# Nanobody mutations against a Staphylococcus aureus lipoyl-binding domain

The target was the lipoyl-binding domain of the dihydrolipoyllysine-residue succinyltransferase component of the Staphylococcus aureus 2-oxoglutarate dehydrogenase complex.

Target sequence: MPEVKVPELAESITEGTIAEWLKNVGDSVEKGEAILELETDKVNVEVVSEEAGVLSEQLASEGDTVEVGQAIAIIG

Starting nanobody, numbered sequentially along the chain: QLQLVESGGGLVQAGGSLRLSCTASGSGYNMGWFRQGPGKEREFVAYIPWGGLVRYYADSVKGRFTISRDNAKNTLYLQMNSLKSEDTAVYYCAASYGNTLEPDVWGKGTRVTVSS

In silico complex, binder last:
């Protein structure tokens, strides 16, 4: 099943803290739909899914710091 | 040379909505919106890289503004909802060659005035 990972972020941003999940386990996700929001020092970041499907796992929780390349969701 | 042309600015009542557009003369650019209010420094509003896997927002507009793009039309959008008087500014379309919040190319701007 496809993993969603924290994508490459803008220059000098290498991590963020999960502020809010926008989709819950069991929710349908469309391609390009935002699934979570990260907080960084400078900006808020919406991470979108490249995959359509059902969000089957959240691999990190609100309040967790996650890094670029870290798996954060399974959609399938 | 890349050209950016903004449109959609105007006068709107507080609580209202407005949609800005920016047409780029070429494709493949990472794009965003900045704004400059009266007597203030220009500030970041929103950014969307070409791939569109992330969207970036300033804290002040989170939840009210939505950046999007139509790459087939080389057009960038900013949907502004729940407008406040502090959103009054000249809004600039901007583009960068890299994945960065520091633009290389600027549009001429479109004026948004939010009245109470």
């Amino acid at each position: 099943m496809p993993e969603v990972k924290v994508p490459e972020l803008a220059e000098s941003i290498t991590e963020g803290t999960i502020a809010e999940w926008l989709k819950n386990v069991g929710d349908s996700v469309e391609k390009g739909e935002a699934i979570l929001e990260l907080e960084t020092d400078k900006v808020n970041v919406e991470v979108v899914s490249e995959e359509a499907g059902v969000l089957s796992e959240q691999l990190a929780s609100e309040g967790d710091t996650v890094e670029v390349g870290q798996a954060i969701a399974i959609i399938g | 040379q890349l050209q950016l042309v903004e449109s959609g600015g105007g006068l709107v009542q507080a609580g209202g909505s407005l949609r800005l557009s920016c047409t780029a003369s070429g494709s493949g650019y990472n794009m965003g919106w900045f704004r400059q209010g009266p007597g203030k420094e220009r500030e970041f509003v929103a950014y969307i890289p070409w791939g569109g896997l992330v969207r970036y927002y300033a804290d002040s507009v989170k939840g009210r503004f939505t950046i999007s793009r139509d790459n087939a039309k080389n057009t960038l959008y900013l949907q502004m909802n729940s407008l406040k008087s502090e959103d009054t500014a000249v809004y600039y379309c901007a583009a960068s060659y890299g994945n960065t919040l520091e633009p290389d190319v600027w549009g001429k701007g479109t004026r948004v005035t939010v009245s109470s």

All structures and binding changes here were predicted by computer, and none was measured at the bench.

## The binder's loops and their surroundings

The first mutant, p.Tyr29Phe, left predicted binding about unchanged. Neither ring made lasting contact with the target, so the lost hydroxyl probably had little to do there. The starting design remained the parent sequence.

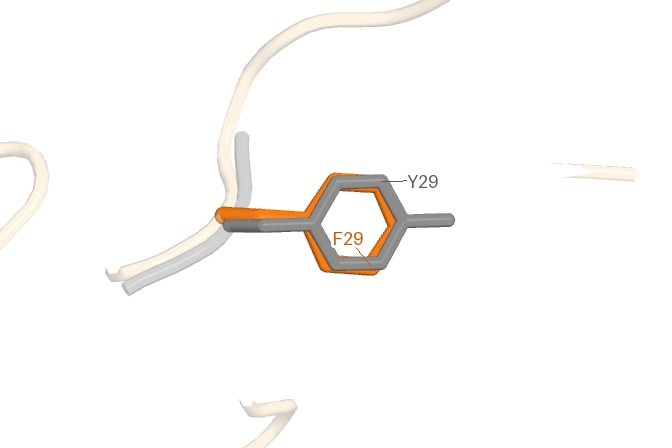
Binder p.Tyr29Phe, with the old side chain gray and the new one orange; target residues, blue in close-ups, were too distant to draw here. Here and below, any dashes link polar atoms that lie close in one sampled model; a bond that most other predictions lack is treated as absent in the text.

With p.Pro49Asp in place, the binder was predicted to bind far worse. Binder Pro49 had no stable target contact, and the mutant could not be placed reliably, so contacts did not explain the loss. The parent sequence was kept.

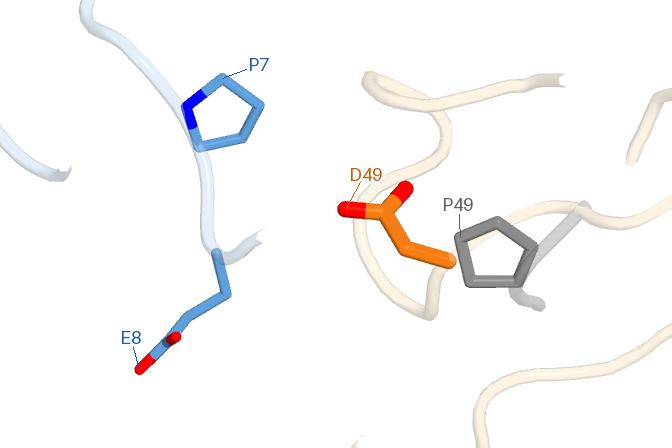
Binder p.Pro49Asp, with target Pro7 and Glu8.

## Side chains facing target Glu46 and Glu11

For p.Arg55Tyr + p.Asn99Gln + p.Thr100His, the computed verdict was strongly unfavorable. In the parent sequence, binder Arg55 made a salt bridge and a backbone hydrogen bond with target Glu46. Binder Asn99 hydrogen-bonded to the backbone of target Leu9 and Glu11, and binder Thr100 also bonded to that glutamate. The mutant had no dependable binding mode. Larger side chains may have disturbed this polar network, but no single mutation could be blamed.

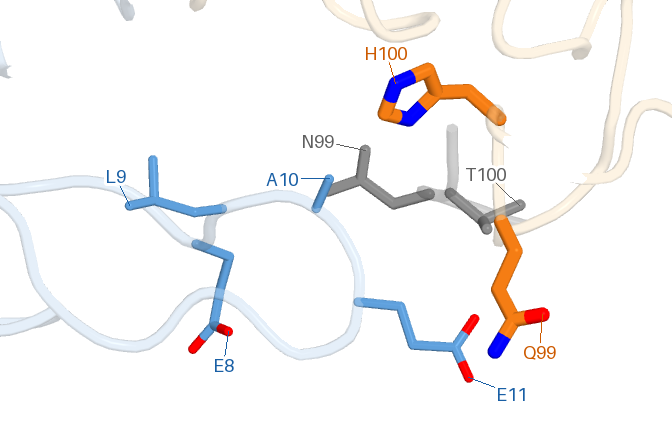
Binder p.Asn99Gln + p.Thr100His overlaid on the parent's pose, with target Glu8, Leu9, Ala10 and Glu11.

Once p.Thr100Tyr was made alone, the modelled grip was far looser than that of the parent sequence. The threonine had hydrogen-bonded to target Glu11, whereas the mutant's placement was uncertain. Tyrosine carries its hydroxyl at the end of a large ring, which probably fitted poorly against this target loop.

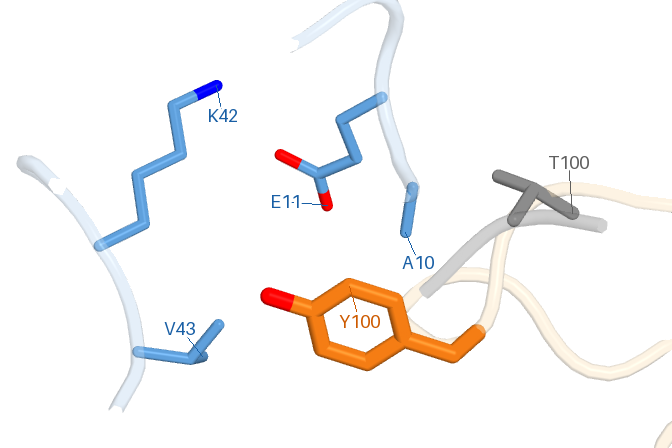
Binder p.Thr100Tyr, with target Ala10, Glu11, Lys42 and Val43.

By prediction, p.Leu53Phe + p.Arg55Phe + p.Thr100Arg left the binder holding much less tightly. Binder Leu53 had rested against target Pro7, Val48 and Glu50, with a backbone hydrogen bond to that valine. No convincing complex emerged for the mutant. Added bulk at binder positions 53 and 100, or loss of the charge facing target Glu46, could each have contributed.

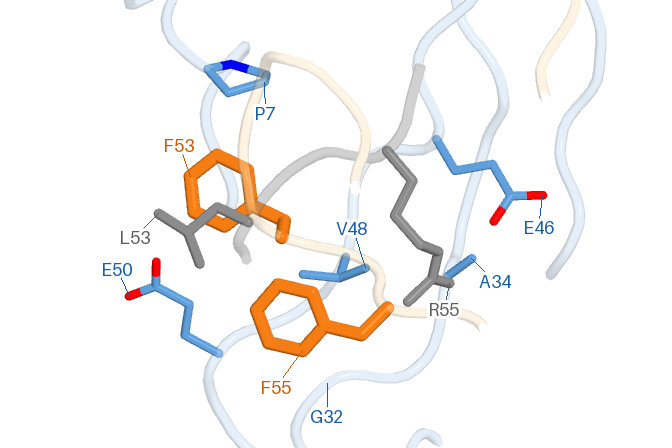
Binder p.Leu53Phe + p.Arg55Phe, with target residues including Pro7, Glu46, Val48 and Glu50.

## Along the target strand from Asn44 to Val48

Next came p.Trp50Asp + p.Arg55Lys + p.Thr100Ser, which made little difference to predicted binding. Binder position 50 had no persistent contact before or after. Binder Lys55 kept the backbone bond to target Glu46 and lay against target Val48, but lacked the salt bridge. Binder Ser100 preserved the hydrogen bond to target Glu11, suggesting that a small hydroxyl side chain sufficed. These mutations were not carried forward.

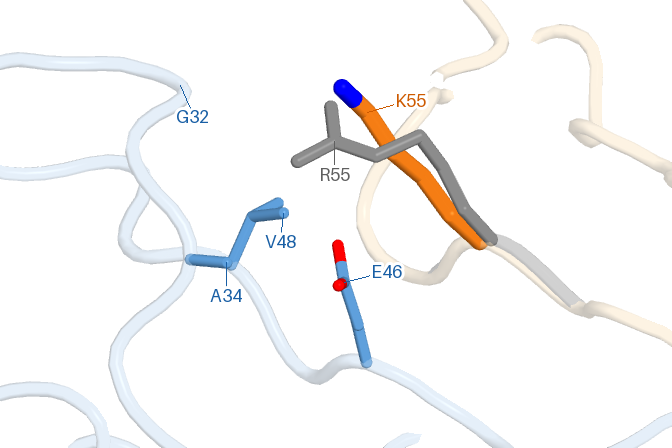
Binder p.Arg55Lys, with target Gly32, Ala34, Glu46 and Val48.

Carrying p.Arg55Thr + p.Tyr56Ser + p.Asn99Trp, the binder was expected to bind far worse. Binder Tyr56 had linked the target's loop and strand, covering target Ala10, Val43 and Val45 while hydrogen-bonding to the alanine's backbone. Serine could hardly span that distance. However, the side chains facing target Glu46 and Leu9 changed too, and the mutant gave no reliable complex to inspect.

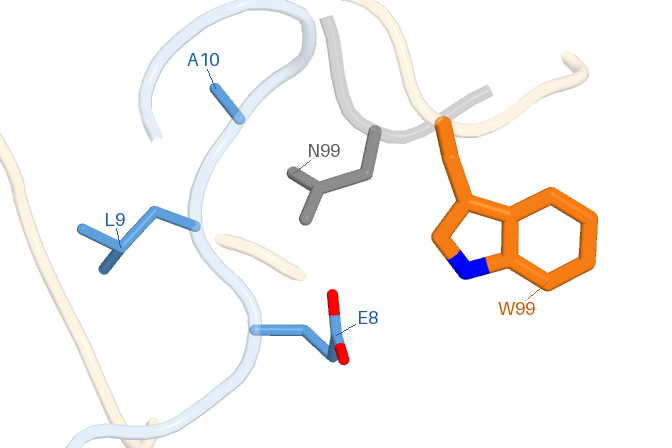
Binder p.Asn99Trp overlaid on the parent's pose, with target Glu8, Leu9 and Ala10.

The predicted verdict on p.Val54Ala + p.Tyr56His + p.Thr100His was heavily unfavorable. Binder Val54 had nestled against target Pro7, Val45 and Val47. Shrinking both it and binder Tyr56 plausibly uncovered nonpolar surface, while histidine replaced the small hydroxyl partner of target Glu11. The mutant's contacts could not be assigned, and the starting design was still the parent sequence.

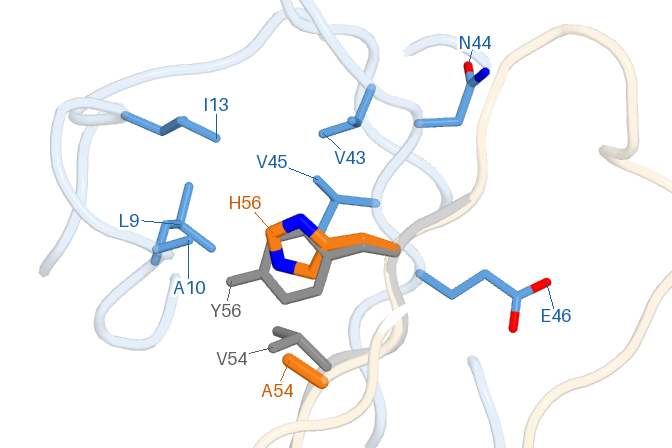
Binder p.Val54Ala + p.Tyr56His overlaid on the parent's pose, with target residues including Leu9, Ala10, Val43 and Val45.

## Around the target loop from Pro7 to Glu11

Once p.Trp50Asp + p.Gly52Val + p.Gly98Arg was introduced, the binder was modelled to grip more tightly than the parent sequence. Binder Gly52 had only grazed target Val48, whereas valine settled against target Pro7. Binder Arg98 formed a salt bridge with target Glu11, where glycine had offered no lasting contact, and position 50 still had no regular partner.

Elsewhere, binder Thr100 gained packing against target Glu11, binder Leu53 left target Pro7, and binder Asn99 lost its bond to target Leu9. The new packing and charge pairing may both have helped, but their effects were not separated. This mutant became the parent sequence.

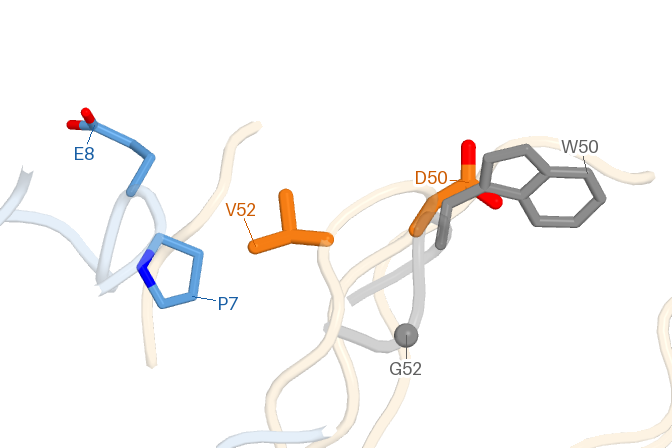
Binder p.Trp50Asp + p.Gly52Val, with the old binder overlaid on the new pose beside target Pro7 and Glu8.

According to the prediction, p.Arg55Thr + p.Tyr56Lys + p.Asn99Gly left binding much weaker. The mutations removed the charge paired with target Glu46, the ring over target Val43 and Val45, and the asparagine side chain against target Ala10. No trustworthy arrangement was found, and any of these losses might have mattered.

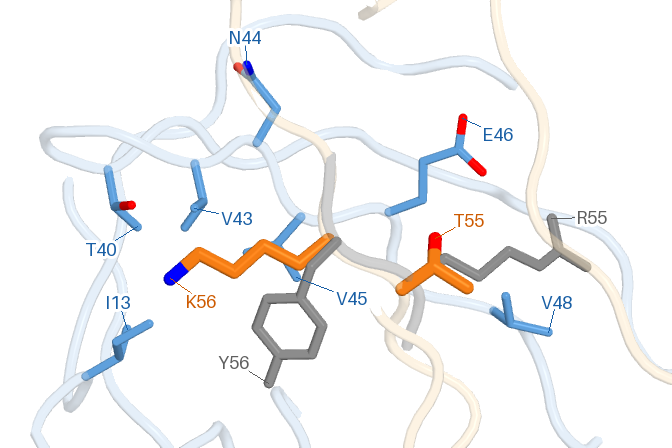
Binder p.Arg55Thr + p.Tyr56Lys overlaid on the parent's pose, with target residues including Val43, Asn44, Val45 and Glu46.

The next mutation, p.Arg98Asn, hurt predicted binding. The salt bridge to target Glu11 disappeared, and asparagine found no consistent partner. Binder Thr100 stopped packing against that glutamate, although binder Leu101 gained packing and a backbone hydrogen bond with it. In this sequence background, the exchange apparently did not pay, so the parent sequence kept arginine.

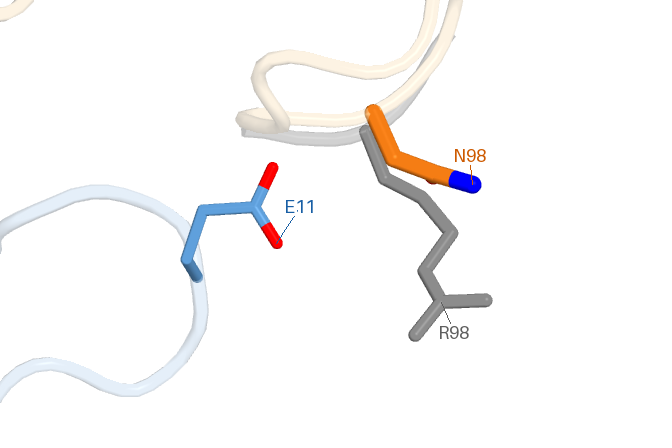
Binder p.Arg98Asn, with target Glu11.

With p.Gly51Asp in place, the binder was predicted to bind better. Neither residue held a steady target contact. Binder Asn99 regained its bond to the backbone of target Leu9, while binder Val52 and Leu53 lost packing against target Pro7 and Val48, respectively. The contacts gave no clear explanation, though replacing a flexible glycine might have reshaped the loop. The mutation joined the parent sequence.

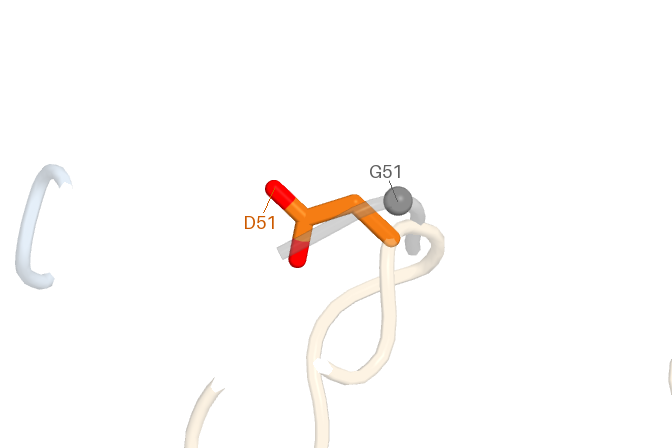
Binder p.Gly51Asp, with no target residue near enough to draw.

For p.Gly28Ala + p.Pro49Asp + p.Arg98Asp, the computed verdict was favorable. None of the new residues engaged the target steadily, and the arginine's salt bridge to target Glu11 was lost. Binder Leu101 gained packing and a backbone hydrogen bond with that glutamate, binder Glu102 brought a like charge close to it, and binder Val54 lost contact with target Val45.

These shifts did not readily explain the gain, since binder Leu101 had made the same contacts with p.Arg98Asn. Also, p.Pro49Asp alone had done badly in the starting design, so its effect seemed to depend on the surrounding sequence. All three mutations were carried into the parent sequence.

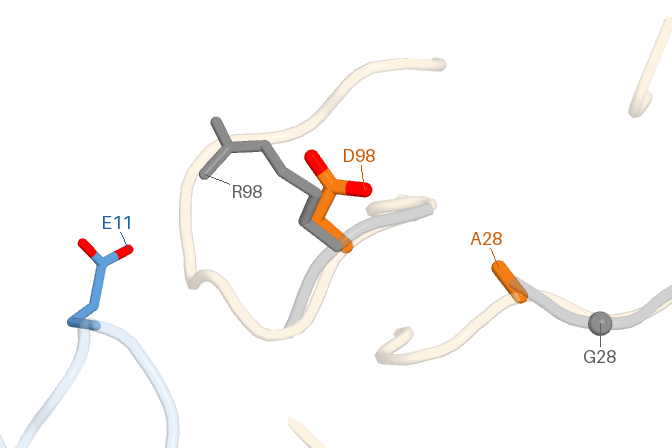
Binder p.Gly28Ala + p.Arg98Asp, with target Glu11.

## The surface facing target Leu9, Ala10 and Val45

After p.Val54Tyr, the expected grip was far looser than that of the parent sequence. The valine had by now been sitting against target Pro7 and Leu9. Tyrosine kept those contacts, added target Glu8 and Val45, and hydrogen-bonded to the glutamate's backbone. The added contacts did not account for the loss, though accommodating the ring may have strained the fit.

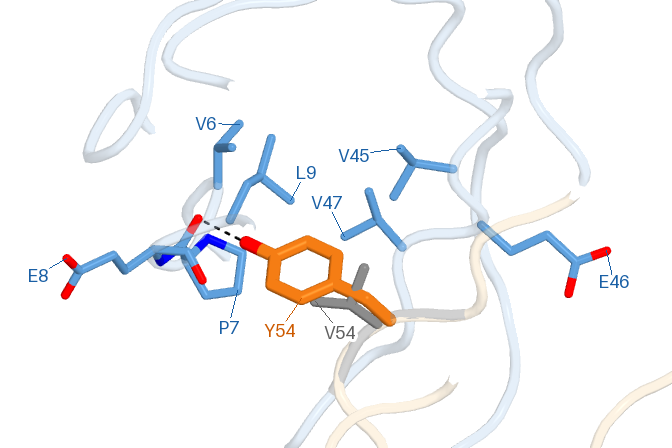
Binder p.Val54Tyr, with target residues including Pro7, Glu8, Leu9 and Val45.

As modelled, p.Val54Glu + p.Tyr56Phe + p.Glu102Asn left the binder attached much less tightly. It put a charge where valine had met nonpolar target residues and removed the hydroxyl suited to bonding with target Ala10. Any relief of repulsion between binder Glu102 and target Glu11 was apparently outweighed. The mutant's position was too uncertain to say more.

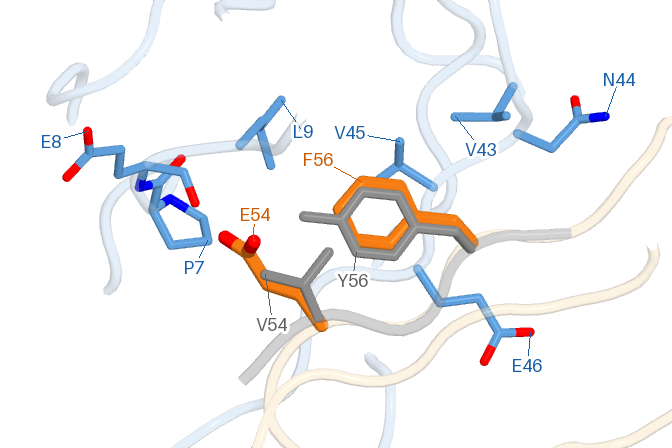
Binder p.Val54Glu + p.Tyr56Phe overlaid on the parent's pose, with target residues including Pro7, Leu9, Val43 and Val45.

Then came p.Asn30Trp, which badly hurt predicted binding. Binder Asn30 had only brushed target Ala10, and the mutant yielded no credible complex. There may have been too little room for an indole ring.

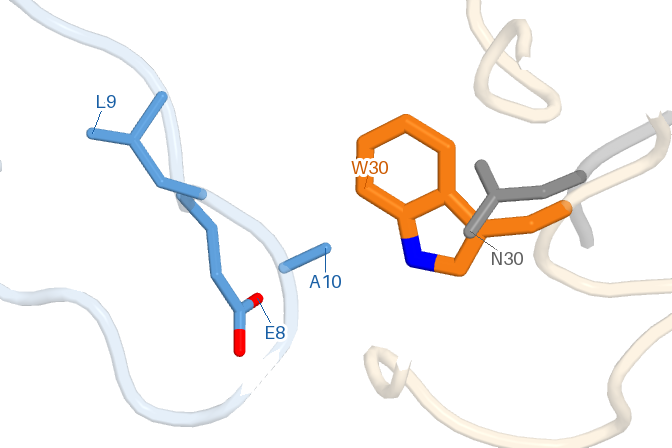
Binder p.Asn30Trp, with target Glu8, Leu9 and Ala10.

With p.Asn99Leu, the binder was computed to bind far worse. Leucine retained the backbone bond to target Glu11, but leaned on target Glu8 instead of Ala10 and lost the hydrogen bond to target Leu9. Because the two side chains are similar in size, the polar amide was probably what mattered.

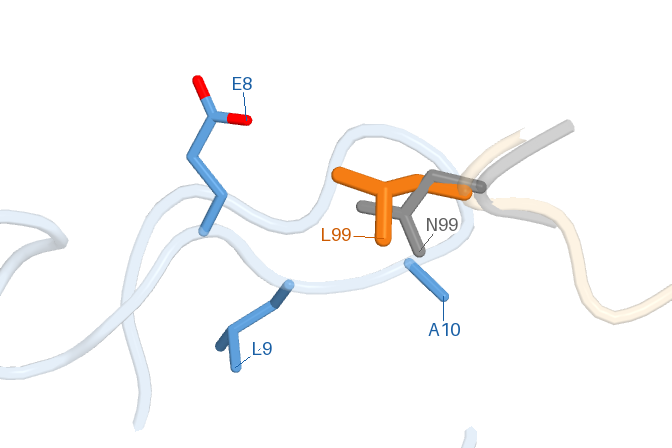
Binder p.Asn99Leu, with target Glu8, Leu9 and Ala10.

On p.Leu53Val + p.Tyr56Arg + p.Glu102Asp, the predicted verdict was sharply unfavorable. The mutations shortened the side chains beside target Glu50 and Glu11 and put a charge in place of the ring over target Ala10, Val43 and Val45. The mutant could not be positioned with confidence. Losing tyrosine was a plausible cause, although it was never mutated alone. The parent sequence was retained.

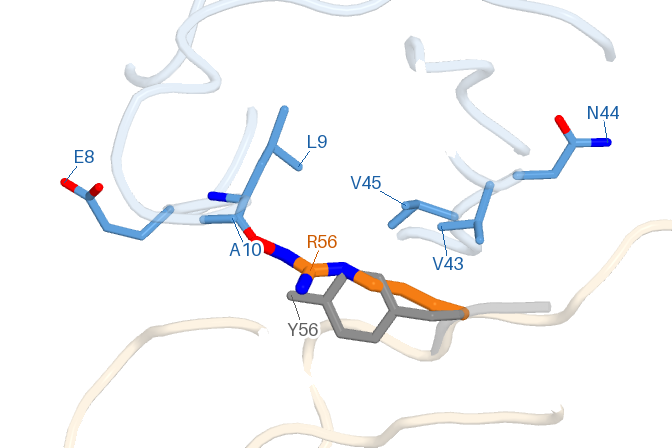
Binder p.Tyr56Arg, with target residues including Ala10, Val43 and Val45.

## The interface as a whole

The best design carried p.Gly28Ala + p.Pro49Asp + p.Trp50Asp + p.Gly51Asp + p.Gly52Val + p.Gly98Asp relative to the start. It was predicted to bind far better than the starting nanobody, with a confidently modelled interface.

Final sequence: QLQLVESGGGLVQAGGSLRLSCTASGSAYNMGWFRQGPGKEREFVAYIDDDVLVRYYADSVKGRFTISRDNAKNTLYLQMNSLKSEDTAVYYCAASYDNTLEPDVWGKGTRVTVSS

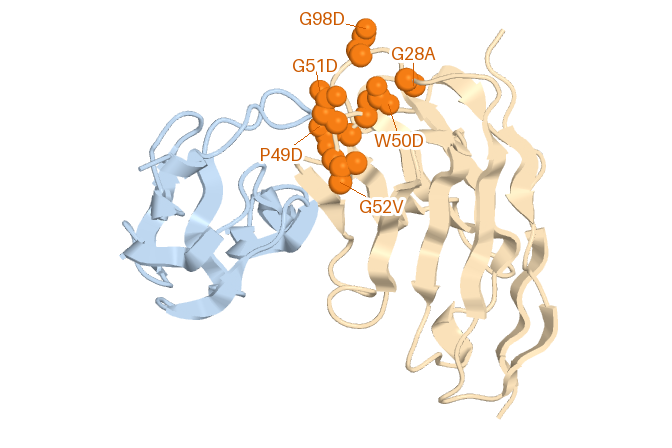
The whole final complex, with the target pale blue, the binder pale orange and the side chains that differ from the start as orange spheres.

The predictions favored a binder whose Leu53, Arg55 and Tyr57 paired backbones with target Val48, Glu46 and Asn44. Beside this strand, binder Phe44 covered target Val43, binder Asp59 hydrogen-bonded to target Asn44, and binder Lys62 formed a salt bridge with target Glu37. Binder Asn99, Leu101 and Glu102 held the target loop from Leu9 to Glu11.

On the binder, the favored side chains were a compact nonpolar one at 54, an asparagine amide at 99 and a small hydroxyl at 100. Combined mutants also pointed, less directly, to leucine at 53, a long basic residue at 55 and tyrosine at 56. Gains came from remodelling the loops around these anchors, largely with aspartates that made no steady target contact, and a salt bridge to target Glu11 was not required. The predictions argued against large aromatic rings at binder positions 30, 54 and 100, and against trading the amide at 99 for a nonpolar side chain.